A tyrosine sits in a loop of the target, with acidic residues beside it in the chain and more on the strands that complete the site. The target is a GOLD domain-containing protein from Gammaproteobacteria, and the design facing it is a 72-residue minibinder.

Target sequence: MNKLALSLGLLLLSSQSAWAHYPYMDCVREGEGIRCDIGYSDGSFATGSDVVIYDYDEQELDRVTSDEHSSVYFDLPEGEFFIQFDAGHEDPAEFDYVELQ

Starting binder: GVNFSEKAMEAIAEWLEENGFDPSKLESGAVFDEMSREDLMDLLKFLASLGRSSDYLGAYRELRRQYAAKAQ

Co-folded model of the target and the binder:
């Protein structure tokens, strides 16, 4: 009983990430542009956060601050690009132009 | 050499074999020298289709770098 309970409790603790606060981003084509919705894996909002478009040489093409709905809007860049939401303390969320529907 | 996760190494090796490349050259990265820009883009699209998990993100970034560096 106690050993199984301790093992189960440790598994639950290890499945509760100390950093359940991972950046999240999903992007879609919207009109002639792109809408990205950002946030964190725990469901919390990422308002007032910068989201950046880079070309494949990692040159910054655009930078927009998220609104009160945790959304950003971009004009569609020419060529290859990726979009990044970097919270500064976890791996950034990235979205590549090949993923746009 | 490349520093990919085990899952990424397995997925890429399988793709390489199915597409006529030598997966034994993957760990050193030598296989990328033999791939055209189109082959690299096809592999990049394959990696993107696997999702945005930490298992594949590093490999995706490296393939993006290899594609950008390929002369065209």

That tyrosine is Y56. The binder's fourth helix rests against it and reaches the target's E94 and D96, while the third helix meets the target's E80, V98 and E99. Every structure and every effect on binding here is computed, not measured. Each mutant is made from, and compared with, the best design so far, called the parent sequence.

R52N changes a binder loop residue that forms salt bridges with the target's D26 and E99 and leans on F95. Set against the parent sequence, its predicted binding is worse. The binder shifts, and N52 hydrogen-bonds to the backbone of the target's E94. That bond from a short, neutral side chain probably cannot make up for the lost charge pairing.

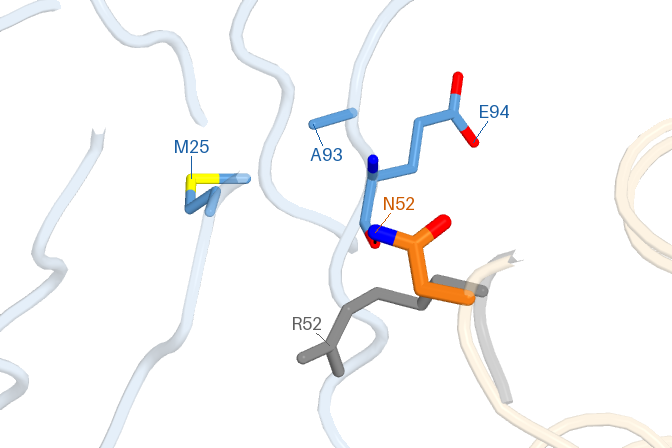
R52N near the target's M25, A93 and E94, with the old binder overlaid on the new pose, the old side chain gray, the new one orange and target residues blue. Throughout, dashed lines are the polar contacts of just the one model drawn; the text counts only contacts that most of the models share.

R64K alters the fourth helix, where arginine lies against the target's Y56 and F82 and pairs with E58 and E94. The mutation is a large predicted loss for binding. The mutant cannot be placed reliably on the target. Lysine keeps the charge, so the difference may lie in arginine's flat guanidinium group, which can rest on aromatic rings while hydrogen-bonding in several directions.

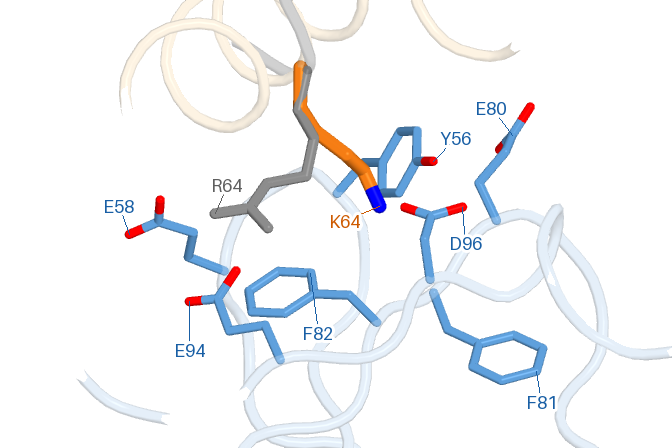
R64K laid onto the parent's pose, with the target's Y56, E58, F82 and E94.

Y67T replaces a fourth-helix tyrosine that touches the target's Y56 and E80 and hydrogen-bonds to the latter. Judged against the parent sequence, it confers about the same predicted binding. T67 touches only Y56. Elsewhere, the binder's L57 gains contacts with the target's D91, P92 and E94, while the binder's Y60 loses its hydrogen bond to D96 and R64 its bridge to E58. These changes may cancel out, and the mutation is not kept.

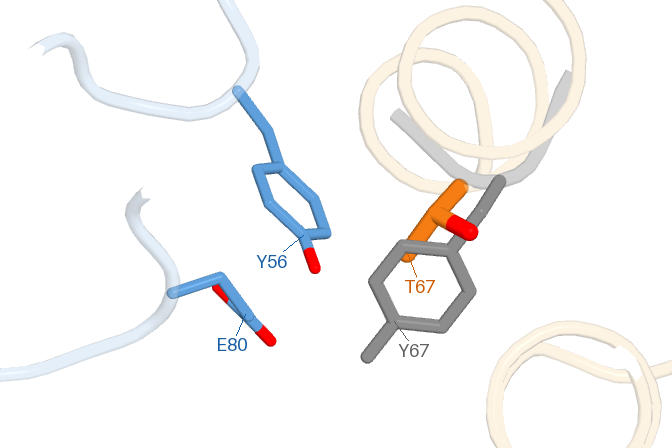
Y67T beside the target's Y56 and E80.

A68W puts tryptophan where the binder's alanine meets the target's Y56. With this mutation, the complex is predicted to be far weaker. No dependable binding arrangement emerges, plausibly because an indole ring cannot fit where a methyl group sat.

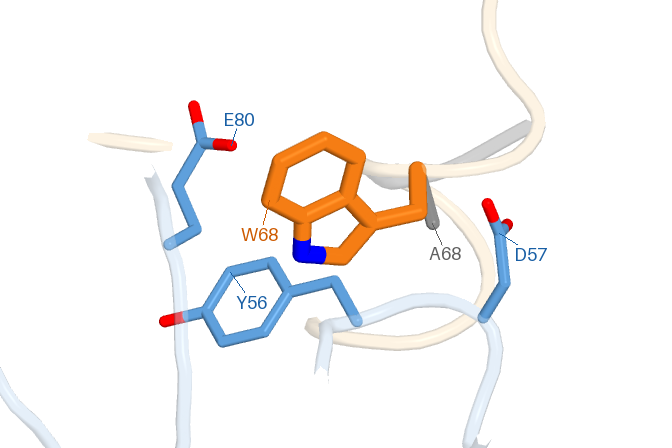
A68W laid onto the parent's pose, with the target's Y56, D57 and E80.

R61N swaps out a fourth-helix arginine that forms a salt bridge with the target's E94. Compared with the parent sequence, this binder shows a large loss of predicted affinity. Its position on the target is uncertain. Asparagine is uncharged and may be too short to engage E94.

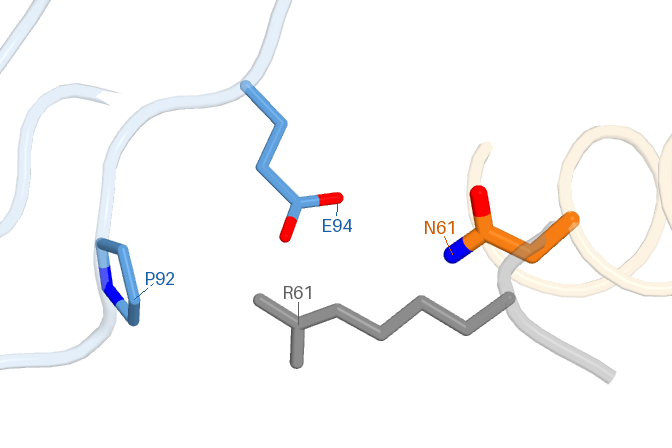
R61N with the target's P92 and E94.

Y67I returns to the binder tyrosine that contacts the target's Y56 and E80. Its computed binding is far better than the parent's, and it becomes the parent sequence. I67 touches only Y56, as threonine did, which suggests that a larger, fully hydrophobic branched side chain suits that ring better.

The wider interface changes too, and may share in the effect. The binder's L44 meets the target's V98, and its S54 hydrogen-bonds to D91, while its Y60 lets go of D96 and its R61 loses the bridge to E94.

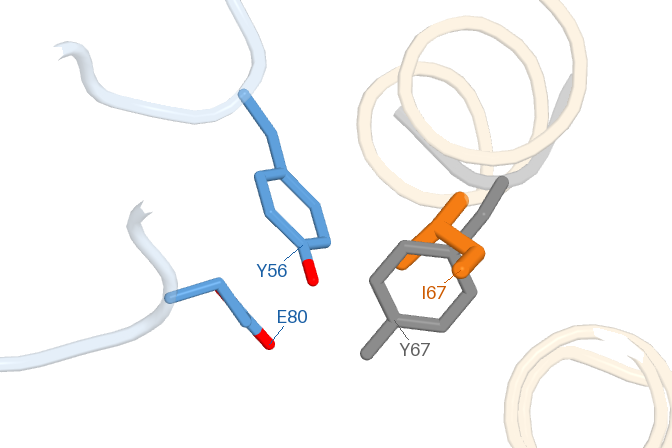
Y67I beside the target's Y56 and E80.

R64W replaces the binder arginine that lies on the target's Y56 and F82 and now pairs with E94 and D96. This is a heavy loss for predicted binding. The mutant finds no convincing placement. Tryptophan offers a flat surface, but it has no charge for the two acids, a likely source of the trouble.

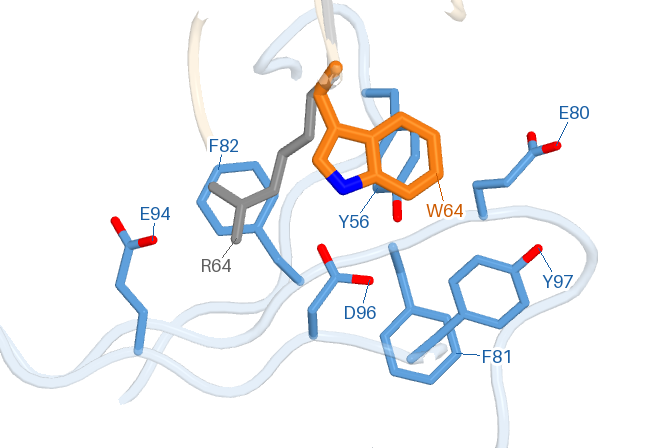
R64W laid onto the parent's pose, with the target's Y56, F82, E94 and D96.

A68L revisits the binder alanine that rests on the target's Y56. Relative to the parent sequence, it confers diminished binding in the prediction. L68 keeps Y56 and also reaches the target's D57, but the binder's L44 comes away from Y56. The added bulk may disturb the fit around the tyrosine.

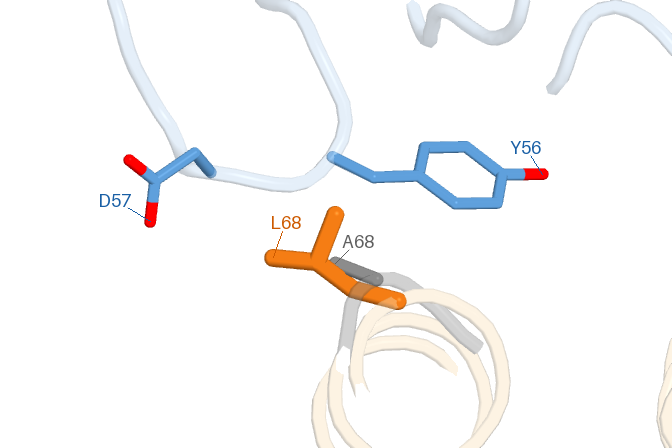
A68L with the target's Y56 and D57.

A48L changes a third-helix alanine that touches the target's E99. When it is introduced, the modelled complex is tighter, and the mutation joins Y67I in the parent sequence. L48 spans the target's D96 and E99. Covering more of that surface seems to outweigh the contacts that the binder's M41 and L44 lose with the target's Y97 and V98.

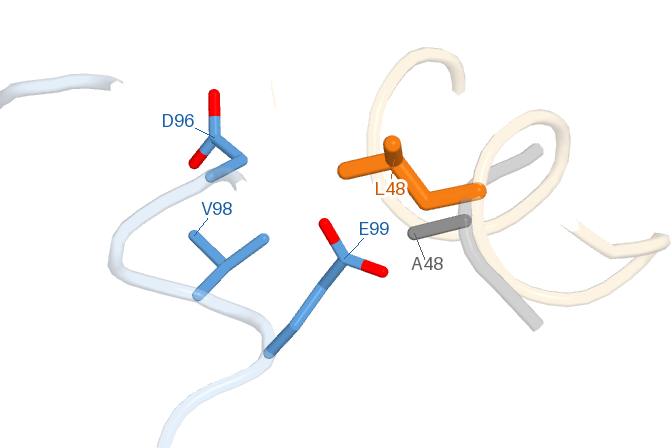
A48L among the target's D96, V98 and E99.

R52K/Y60K changes two binder residues: R52, which now pairs with the target's E99, and the fourth helix's Y60, which only grazes E94. Compared with the parent sequence, the double mutant shows a gain in predicted affinity, and both mutations are carried forward. K52 keeps the E99 bridge and adds a hydrogen bond to the E94 backbone, while K60 has no lasting partner. The binder's R61 also moves from the target's E58 back to E94. Extra positive charge may suit this acidic surface, but neither mutation can be credited alone.

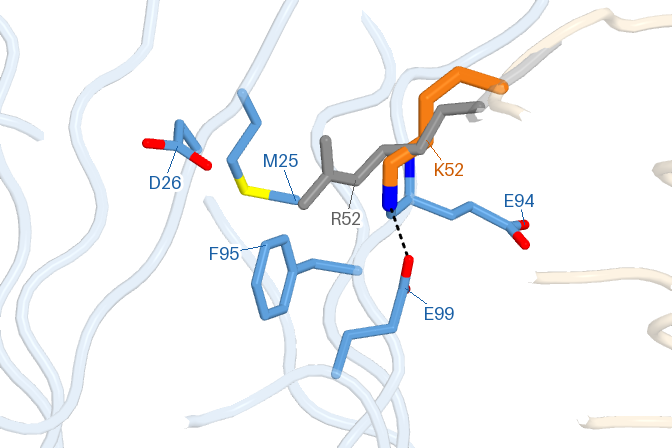
R52K with the target's D26, E94, F95 and E99.

R64A trims to a methyl group the binder side chain that contacts the target's Y56, F82, E94 and D96. Its binding is predicted to be far worse than the parent's. No trustworthy pose results, presumably because alanine can neither cover the rings nor pair with the acids.

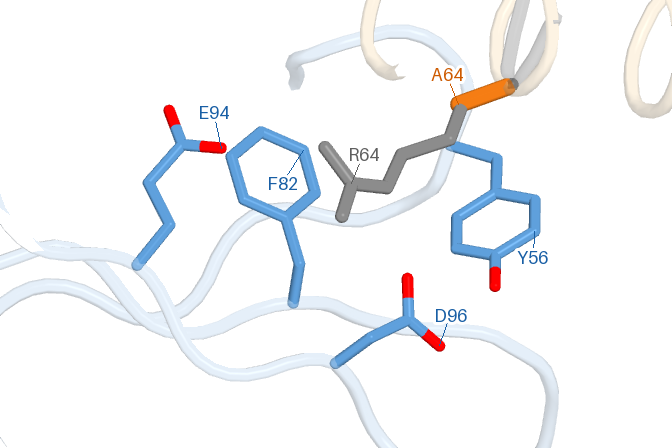
R64A laid onto the parent's pose, with the target's Y56, F82, E94 and D96.

K52L/R64K alters both the binder lysine that holds the target's E99 and E94 backbone and the arginine lying among Y56, F82, E94 and D96. The pair is a large loss for computed binding. L52 merely brushes E94, whereas K64 keeps the arginine's partners and the binder's R61 gains contact with F82. Losing the polar contacts at 52 may hurt, but R64K also fared badly alone in the starting design, so the blame cannot be divided.

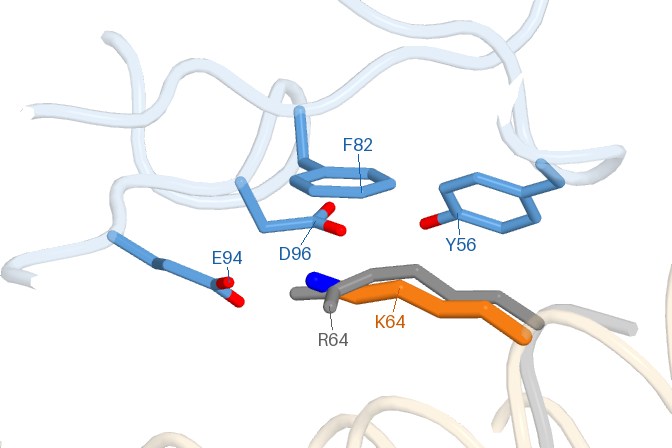
R64K in the double mutant, with the target's Y56, F82, E94 and D96.

R61H puts histidine in place of the binder arginine bridging to the target's E94. Against the parent sequence, it confers essentially no change in predicted binding, and arginine stays. H61 lies against E94 and hydrogen-bonds to it. Taken with R61N, this suggests that engaging the target from here matters more than having a salt bridge as such.

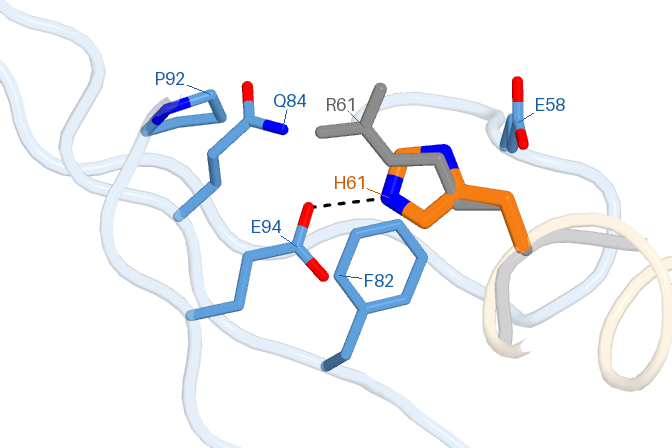
R61H with the target's E58, F82, P92 and E94.

R64I brings a branched hydrocarbon to the binder position facing the target's Y56, F82, E94 and D96. With it, the complex is expected to be much weaker. I64 retains only Y56, the binder's L44 loses that same ring, and its K52 releases E94 and E99. Hydrophobic contact alone appears unable to hold this part of the interface together.

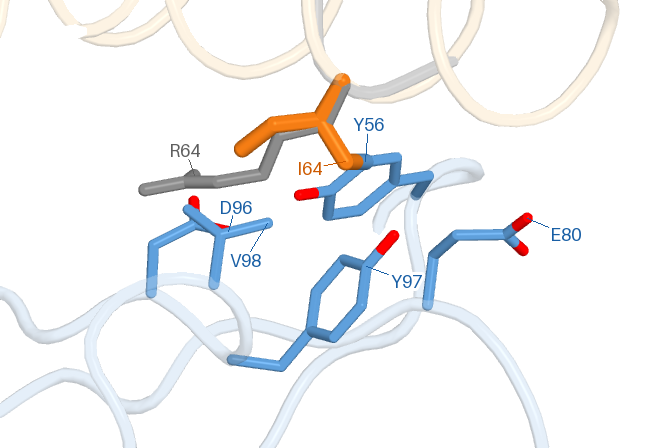
R64I with the old binder overlaid on the new pose, near the target's Y56, E80 and D96.

L48Y exchanges the binder leucine that covers the target's D96 and E99. Next to the parent sequence, this mutant shows a loss of predicted affinity. Y48 keeps those neighbours, adds V98 and hydrogen-bonds to E94 and D96, and other third-helix residues gain contacts too. However, the binder's K52 loses its hold on E94 and E99, and its R61 loses the E94 bridge. The tyrosine may be displacing interactions worth more than those it brings.

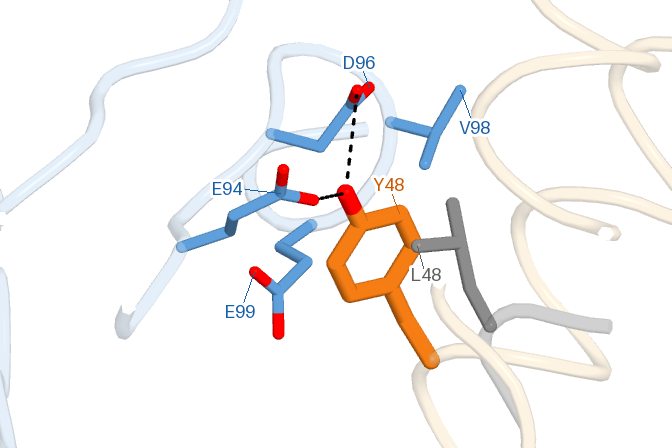
L48Y among the target's E94, D96, V98 and E99.

A68K places a lysine where the binder's alanine touches the target's Y56. Its modelled binding is far worse than the parent's. K68 forms a salt bridge with the target's D57 but leaves Y56. The binder's L44 trades Y56 for V98, its M41 meets Y97 and V98, and its K52 loses E94 and E99. As with tryptophan and leucine, a larger residue here seems to unsettle the fit, even when it finds a charged partner.

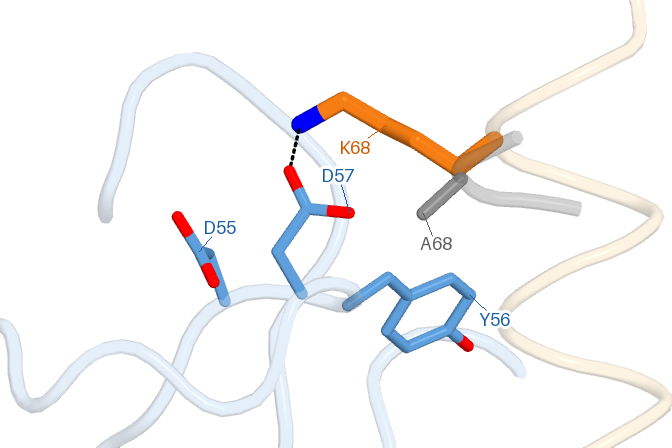
A68K with the target's D55, Y56 and D57.

The best design overall carries A48L/R52K/Y60K/Y67I. It is predicted to bind far better than the starting binder, and its interface is modelled with confidence.

Final binder: GVNFSEKAMEAIAEWLEENGFDPSKLESGAVFDEMSREDLMDLLKFLLSLGKSSDYLGAKRELRRQIAAKAQ

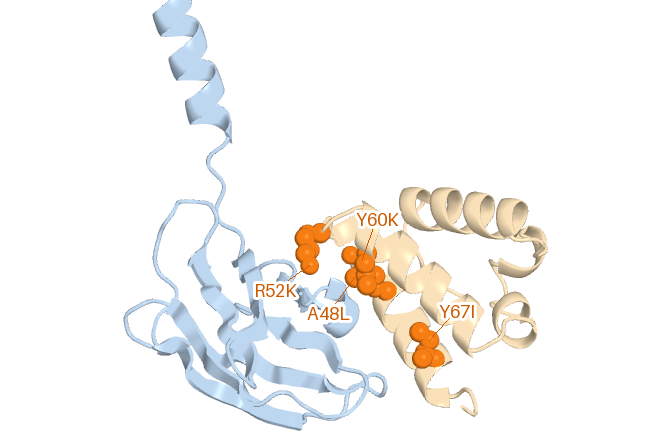
The whole final complex, with the target pale blue, the binder pale orange and the A48L/R52K/Y60K/Y67I side chains as orange spheres.

The predictions favor a binder that fits closely around the target's Y56 and meets the surrounding acids with positive charge. At the centre is the binder's R64, which combines contact with the target's Y56 and F82 with salt bridges to E94 and D96. Beside it, they favor hydrophobic isoleucine at binder position 67 and a small alanine at 68. Position 61 does best with a side chain that can reach the target's E94, either arginine or histidine, and position 48 with a mid-sized leucine across D96 and E99. At 52, the preference seems to be a positive residue paired with the target's E99, though lysine's advantage appears only together with Y60K.

The changes to avoid are replacing R64, even with lysine, enlarging A68, putting asparagine at 61 or tyrosine at 48, and removing the charge at 52. On this surface, a new contact is not expected to help if it costs the binder its fit around the target's Y56 or its hold on E94 and E99.